User: The target is the 2Fe-2S ferredoxin-type domain of the anthranilate 1,2-dioxygenase electron transfer component from Acinetobacter baylyi.

Target sequence: HSVALNFADGKTFFIAVQEDELLLDAAVRQGINLPLDCREGVCGTCQGTCETGIYEQEYVDEDALSERDLAKRKMLACQTRVKSNAAFYFDHHS

Starting nanobody: QVQLVESGGGLVQAGGSLRLSCAVSGRVSNILVMGWFRQAPGKEREFVATIEWIDGSTLYADSVKGRFTISRDTAKNMVFLQMNSLKIEDTALYYCAVQLLIRKRSGRRPSPRAYWGQGTQVTVSS

Predicted complex (target, then binder):
């Protein structure tokens, strides 16, 4: 899949993400710095918002993203597998 | 178990119109977004239009803006794509997709899951 990563500084990067690959792993192997800490879905540091497309997500702790956050399509890049071409916004500088 | 059924595809002359429908059935809860994607022969599947389920916000690919309109029926768990001013390059297999929050077990946290329909063919002739 082709995935756009949009950042708070207005920059956009396009990366290739395989269907069963975690979004964070794809970004790191392609040299894009995403915010990260635990990589286990518990800290919320790799949080972004899906703007376009659809995804599935592994376990995310309630303290990292509430059920309301999930309903607003907030996601953790370390737990997310993309299921279409997609765009995500990260409220961080690239 | 969740199933999506598309309908409304067919053969139409350039400049014509079609309306696609998609219904979600099965254990349907907490729809986040529904939409349409398409795949032309030899090309990657591309985004066409999505509608956010709760607030009705729509998003369109630039190639279809002003020609296609997505709408929803929240009571029936259906999404529609009105396609006007069709062009030959709109020829593709159109897929309905949904993102749901799914609880696998009672009391567990829901997780986002994606489901796809089998697709409905739209063919635009000159």

How does the nanobody sit?

Advisor: Every structure and binding outcome here is a computed prediction, not a measurement. Numbering runs sequentially along each chain. CDR3 lies along the target's Y55 to Q57 strand and reaches its E67 helix. CDR1 touches target A71 and R73, while the framework covers target T52, I54 and S84.

User: Should I expect N to L at position 30 and L to Y at position 32 to boost binding? In CDR1, N30 has no stable contact, and L32 touches target A71 and R73.

Advisor: No, expect a steep decline. No reliable pose emerges, so contacts cannot show which replacement is responsible.

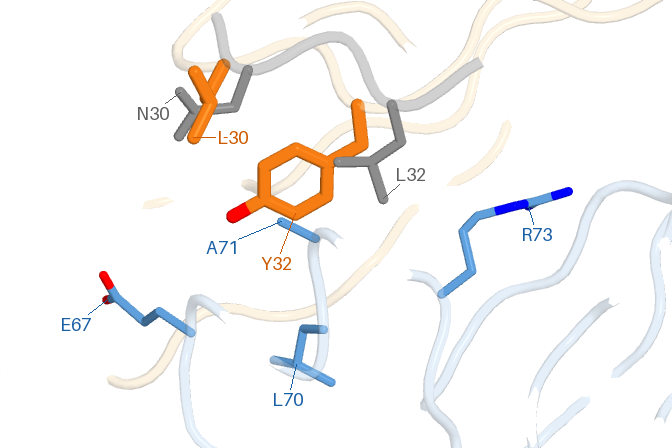
N to L at position 30 and L to Y at position 32 near target A71 and R73, with old side chains gray, new ones orange and target residues blue. In every panel, a dashed line is a polar contact in that particular model; the text follows the consensus of the predictions, so the two can differ.

User: Is Q to E at position 99 neutral? This CDR3 glutamine hydrogen-bonds to target R73 and the Y55 backbone.

Advisor: No, it is predicted to be very detrimental, leaving no trustworthy pose. Possibly a charge is poorly tolerated in this part of the interface.

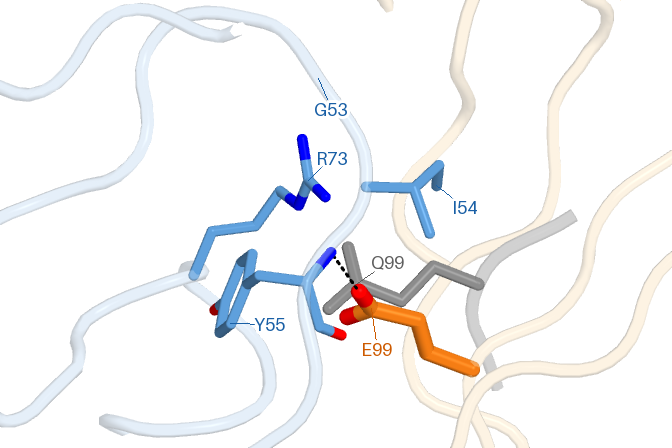
Q to E at position 99, near target Y55 and R73.

User: Do A to K at position 97 and L to Y at position 101 hold the target more firmly? In CDR3, A97 grazes target I54, and L101 meets target L70 and A71.

Advisor: No, far less firmly in the prediction. The placement is uncertain, though either larger side chain might crowd the interface.

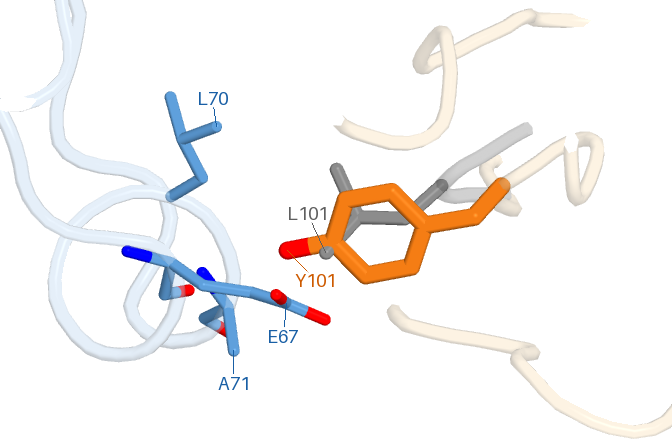
L to Y at position 101, overlaid on the earlier pose beside target L70 and A71.

User: True or false: S to I at position 111 with P to E at position 112 weakens binding. In CDR3, S111 grazes target Q57, while P112 touches target Y55 and pairs backbones with Q57.

Advisor: False, predicted binding strengthens, and this mutant becomes the working design. E112 keeps the backbone bond, adds another hydrogen bond to target Q57 and touches E56, while I111 makes only glancing contact. Removing proline may ease the fit along the strand.

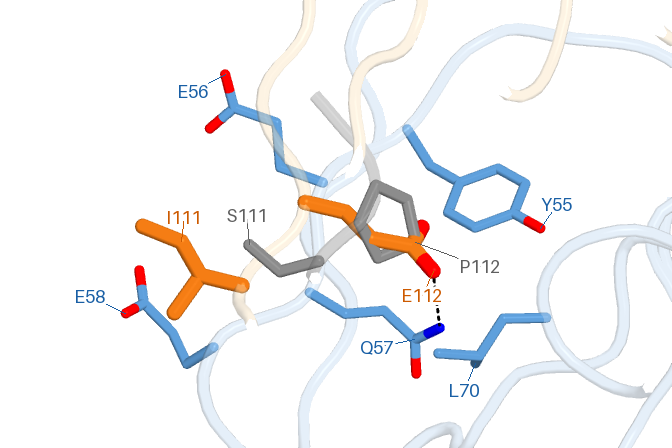
S to I at position 111 and P to E at position 112, along target Y55 to E58.

User: Should Q to Y at position 99 and R to Y at position 109 boost binding? Q99 bonds to target Y55 and R73, and CDR3's R109 now forms a salt bridge with target D61.

Advisor: No, expect a large decline. No dependable pose results; a ring may be too bulky at 99, but neither replacement is isolated.

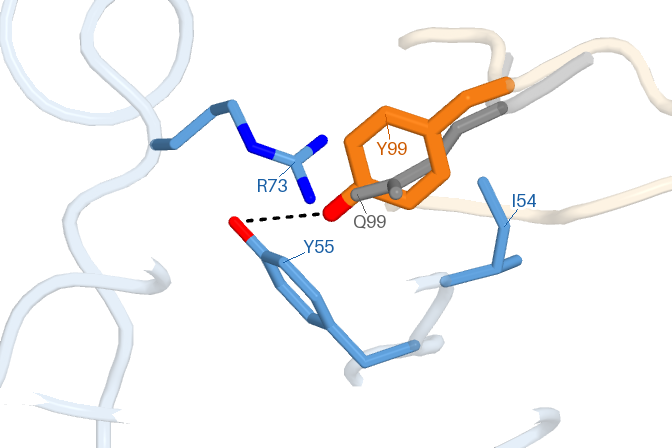
Q to Y at position 99, near target I54, Y55 and R73.

User: Is Q to V at position 99 with I to Y at position 111 neutral? Q99 has those same bonds, and I111 brushes target Q57 and E58.

Advisor: Yes, it is predicted to be about neutral, so the working design stays. V99 rests on target I54 and Y111 on target E58, perhaps offsetting the lost hydrogen bonds.

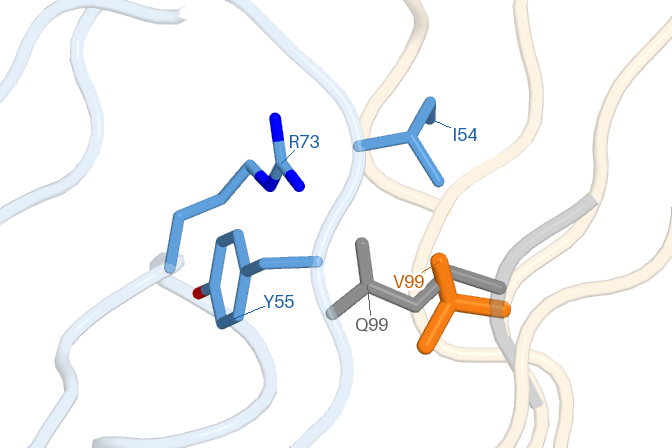
Q to V at position 99, near target I54, Y55 and R73.

User: Does E to P at position 112 give a firmer hold? E112 touches target E56 and bonds to Q57.

Advisor: No, the modelled hold is much weaker. Proline returns to target Y55 and keeps the backbone pairing, but loses the extra Q57 bond. Since I111 remains, this suggests that position 112 drives the earlier gain.

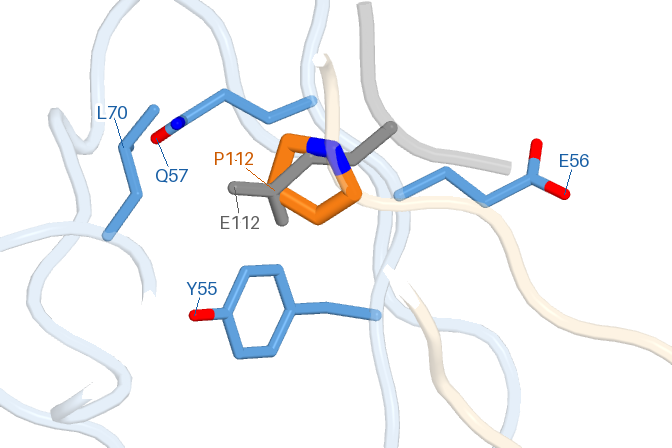
E to P at position 112, beside target Y55, E56 and Q57.

User: True or false: A to S at position 114 weakens binding. This CDR3 alanine nestles against target E56 and K83, its backbone bonding to E56.

Advisor: True, predicted binding falls sharply. Serine adds a hydrogen bond to target E56 but loses the packing. That bond probably fails to repay the cost of taking a hydroxyl out of water.

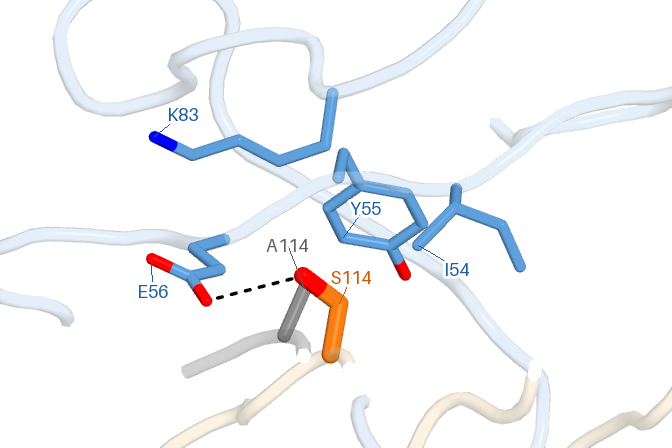
A to S at position 114, beside target E56 and K83.

User: Should I expect a boost from E to L at position 52? This CDR2 glutamate forms a salt bridge with target K72 and leans on R73.

Advisor: Yes, a boost is predicted, and this becomes the working design. L52 still leans on target R73, and binder I54 gains contact with target K72. Leucine plausibly suits the hydrocarbon stem of the arginine.

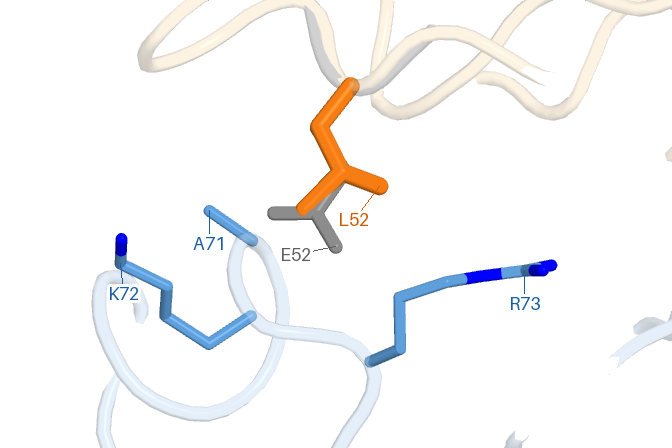
E to L at position 52, near target K72 and R73.

User: Is V to L at position 33 neutral? In CDR1, V33 touches target R73.

Advisor: Yes, neutral as modelled, and it is not kept. Leucine makes the same contact, so its extra carbon apparently adds little.

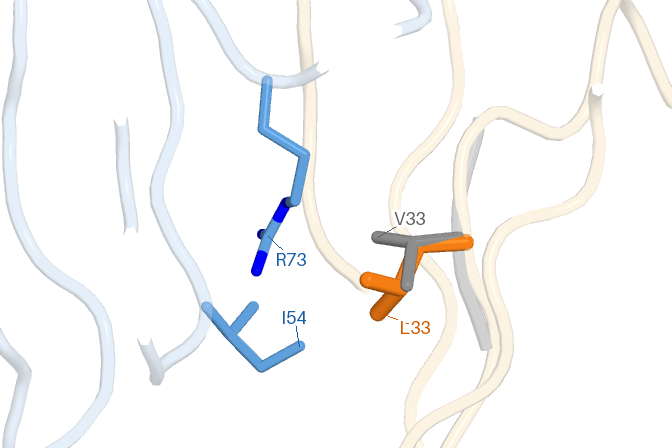
V to L at position 33, near target I54 and R73.

User: Is the target held more firmly with L to D at position 52 and R to H at position 109? L52 rests on target R73, and R109 on target D61.

Advisor: No, expect a far looser hold. D52 only skims target A71, and H109 touches target Y59. Binder I54 and D55 lose their helix contacts, so a disrupted CDR2 is a plausible cause, though H109 may contribute.

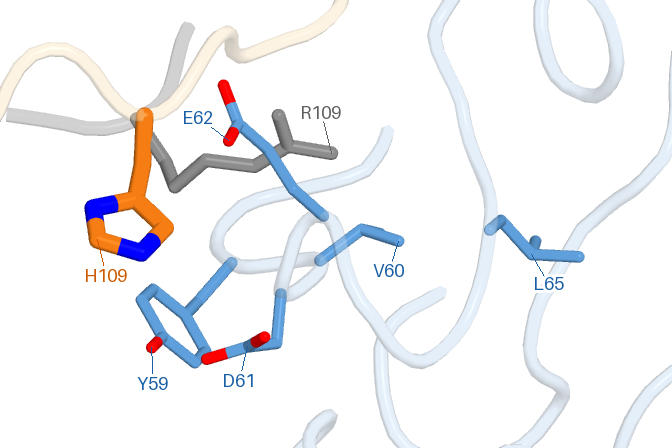
R to H at position 109, near target Y59 and D61.

User: True or false: R to G at position 113 with A to P at position 114 weakens binding. R113 forms a salt bridge with target E56, which also bonds to the binder's A114 backbone.

Advisor: True, it is predicted to be much weaker. Both interactions vanish and the pose shifts. Glycine has no charged side chain and proline no backbone NH to donate, so either could be responsible.

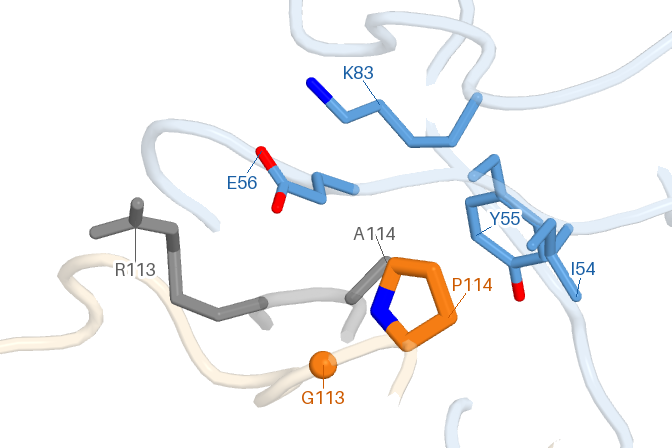
R to G at position 113 and A to P at position 114, near target E56 and K83.

User: Should I to F at position 54 and E to N at position 112 improve binding? Binder I54, in CDR2, touches target A71 and K72; E112 bonds to target Q57.

Advisor: No, expect a decline. F54 keeps those contacts, but binder D55 loses its salt bridge to target K72. N112 retains the backbone pairing without the extra hydrogen bond. Either loss could matter.

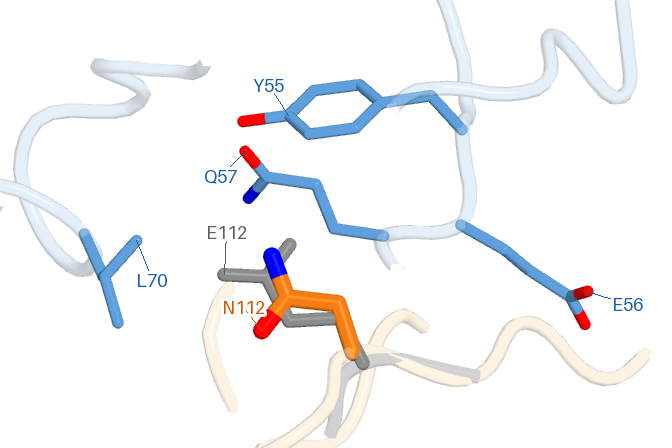
E to N at position 112, beside target E56 and Q57.

User: Is R to Y at position 103 neutral? This CDR3 arginine forms a salt bridge with target E67.

Advisor: Yes, computed binding is about level, and the working design stands. Tyrosine hydrogen-bonds to the same glutamate, apparently an adequate substitute.

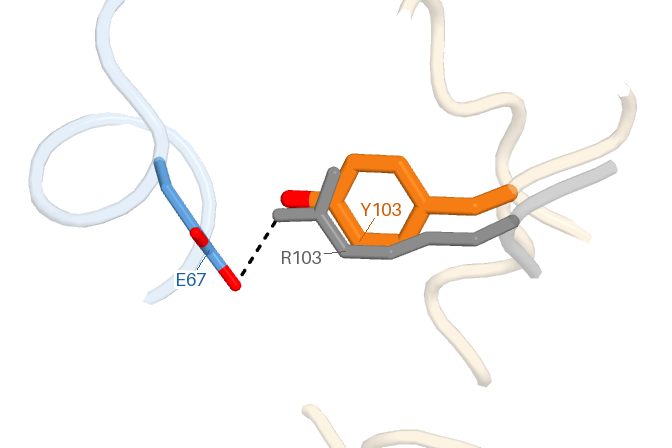
R to Y at position 103, beside target E67.

User: Does I in place of E tighten the hold on the strand? The replacement is E to I at position 112, where glutamate touches target E56 and bonds to Q57.

Advisor: Yes, the target is predicted to be held more firmly, making this the working design. I112 lies against target Q57 and keeps the backbone pairing, so glutamate's extra bond is dispensable. Beta-branched side chains favor extended backbones, which may help alongside a strand.

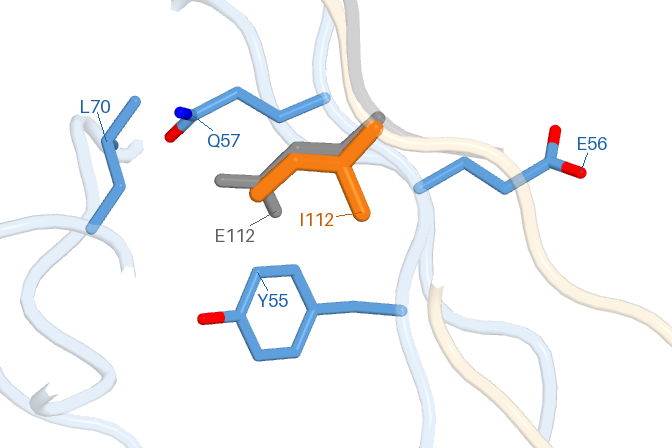
E to I at position 112, beside target Y55, E56 and Q57.

User: True or false: Q to L at position 99 with I to V at position 112 weakens binding. Q99 touches target I54 and bonds to Y55 and R73; I112 pairs with target Q57.

Advisor: True, modelled binding weakens. V112 preserves its contacts, whereas L99 sits on target I54 and Y55 without hydrogen bonds. Their loss may matter, but the earlier V99 mutant manages without them, so the cause is unsettled.

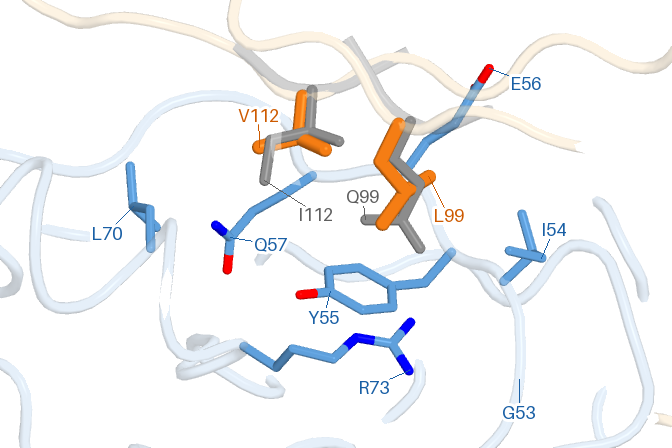
Q to L at position 99 and I to V at position 112, near target Y55, Q57 and R73.

User: Should I expect a boost from R to Y at position 109 and I to V at position 111? R109 touches target Y59 and V60 and pairs with D61; I111 touches target E58 and Y59.

Advisor: No, expect little change, and neither is kept. Y109 retains contact with target Y59 and V111 with target E58, suggesting the salt bridge is not essential.

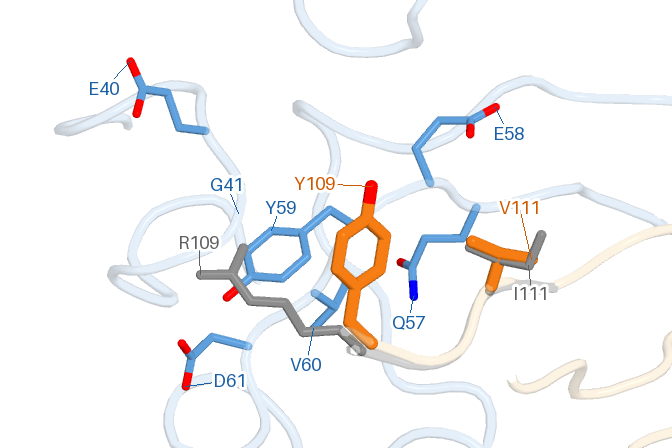
R to Y at position 109 and I to V at position 111, near target E58, Y59 and D61.

User: Is K to E at position 104 with I to S at position 111 neutral? Both CDR3 residues touch target Y59, and I111 also meets target E58.

Advisor: Yes, neutral by prediction, leaving the working design unchanged. E104 has no lasting contact, while S111 still meets target E58. This edge of the interface seems tolerant.

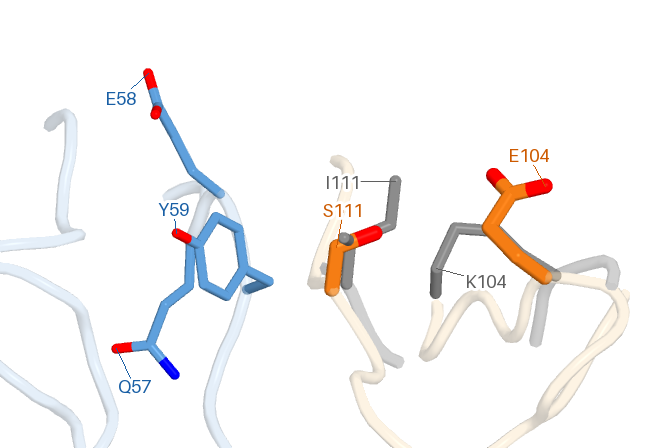
K to E at position 104 and I to S at position 111, near target E58 and Y59.

User: Do T to I at position 50 and I to N at position 112 give firmer binding? T50, in CDR2, has no stable contact; I112 lies against target Q57.

Advisor: No, expect far weaker binding. I50 reaches target R73 while binder V33 loses it, and N112 keeps the backbone pairing and touches target E56. Crowding at the arginine or asparagine's lower strand preference could explain it.

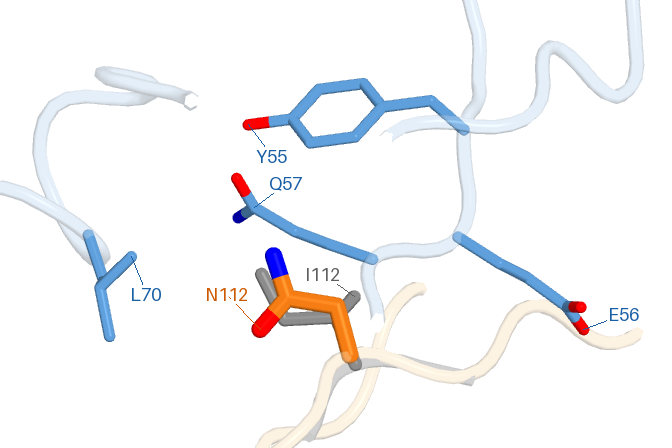
I to N at position 112, beside target E56 and Q57.

User: Which design comes out best overall?

Advisor: The one carrying E to L at position 52, S to I at position 111 and P to I at position 112. It is predicted to bind far better than the start, with a confidently modelled interface.

Final sequence: QVQLVESGGGLVQAGGSLRLSCAVSGRVSNILVMGWFRQAPGKEREFVATILWIDGSTLYADSVKGRFTISRDTAKNMVFLQMNSLKIEDTALYYCAVQLLIRKRSGRRPIIRAYWGQGTQVTVSS

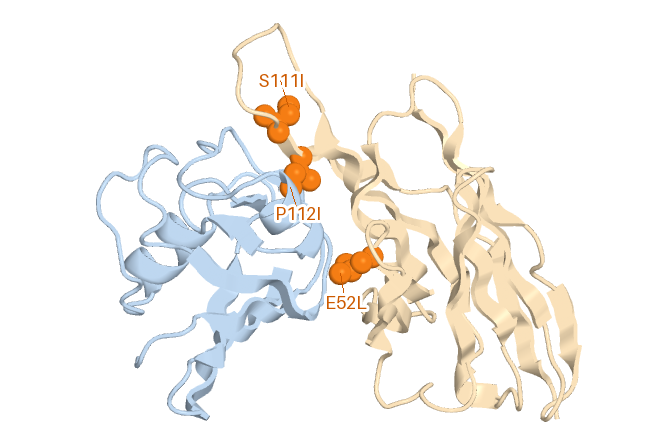
The whole final complex, with the target pale blue, the binder pale orange and side chains that differ from the start as orange spheres.

User: What does this target want from a binder?

Advisor: The predictions favor a CDR3 fitted closely to the target's Y55 to Q57 strand. That means isoleucine at binder position 112, pairing backbones with target Q57, and a small nonpolar alanine at 114, with its backbone bonded to target E56. Glutamine at 99 supplies hydrogen bonds to target Y55 and R73, although valine is tolerated alongside Y111.

In CDR2, they favor nonpolar leucine at 52 against target R73, with binder I54 and D55 engaging target K72. Framework F37, F47 and W116 cover target T52, I54 and S84, but remain untested. Binder positions 33, 103, 104, 109 and 111 accept some variation.

The predictions argue against proline at 112, serine at 114 and glutamate at 99. Aspartate at 52, asparagine at 112, proline at 114 and bulkier residues at 32, 97, 99 or 101 also look risky, though that evidence comes only from paired replacements.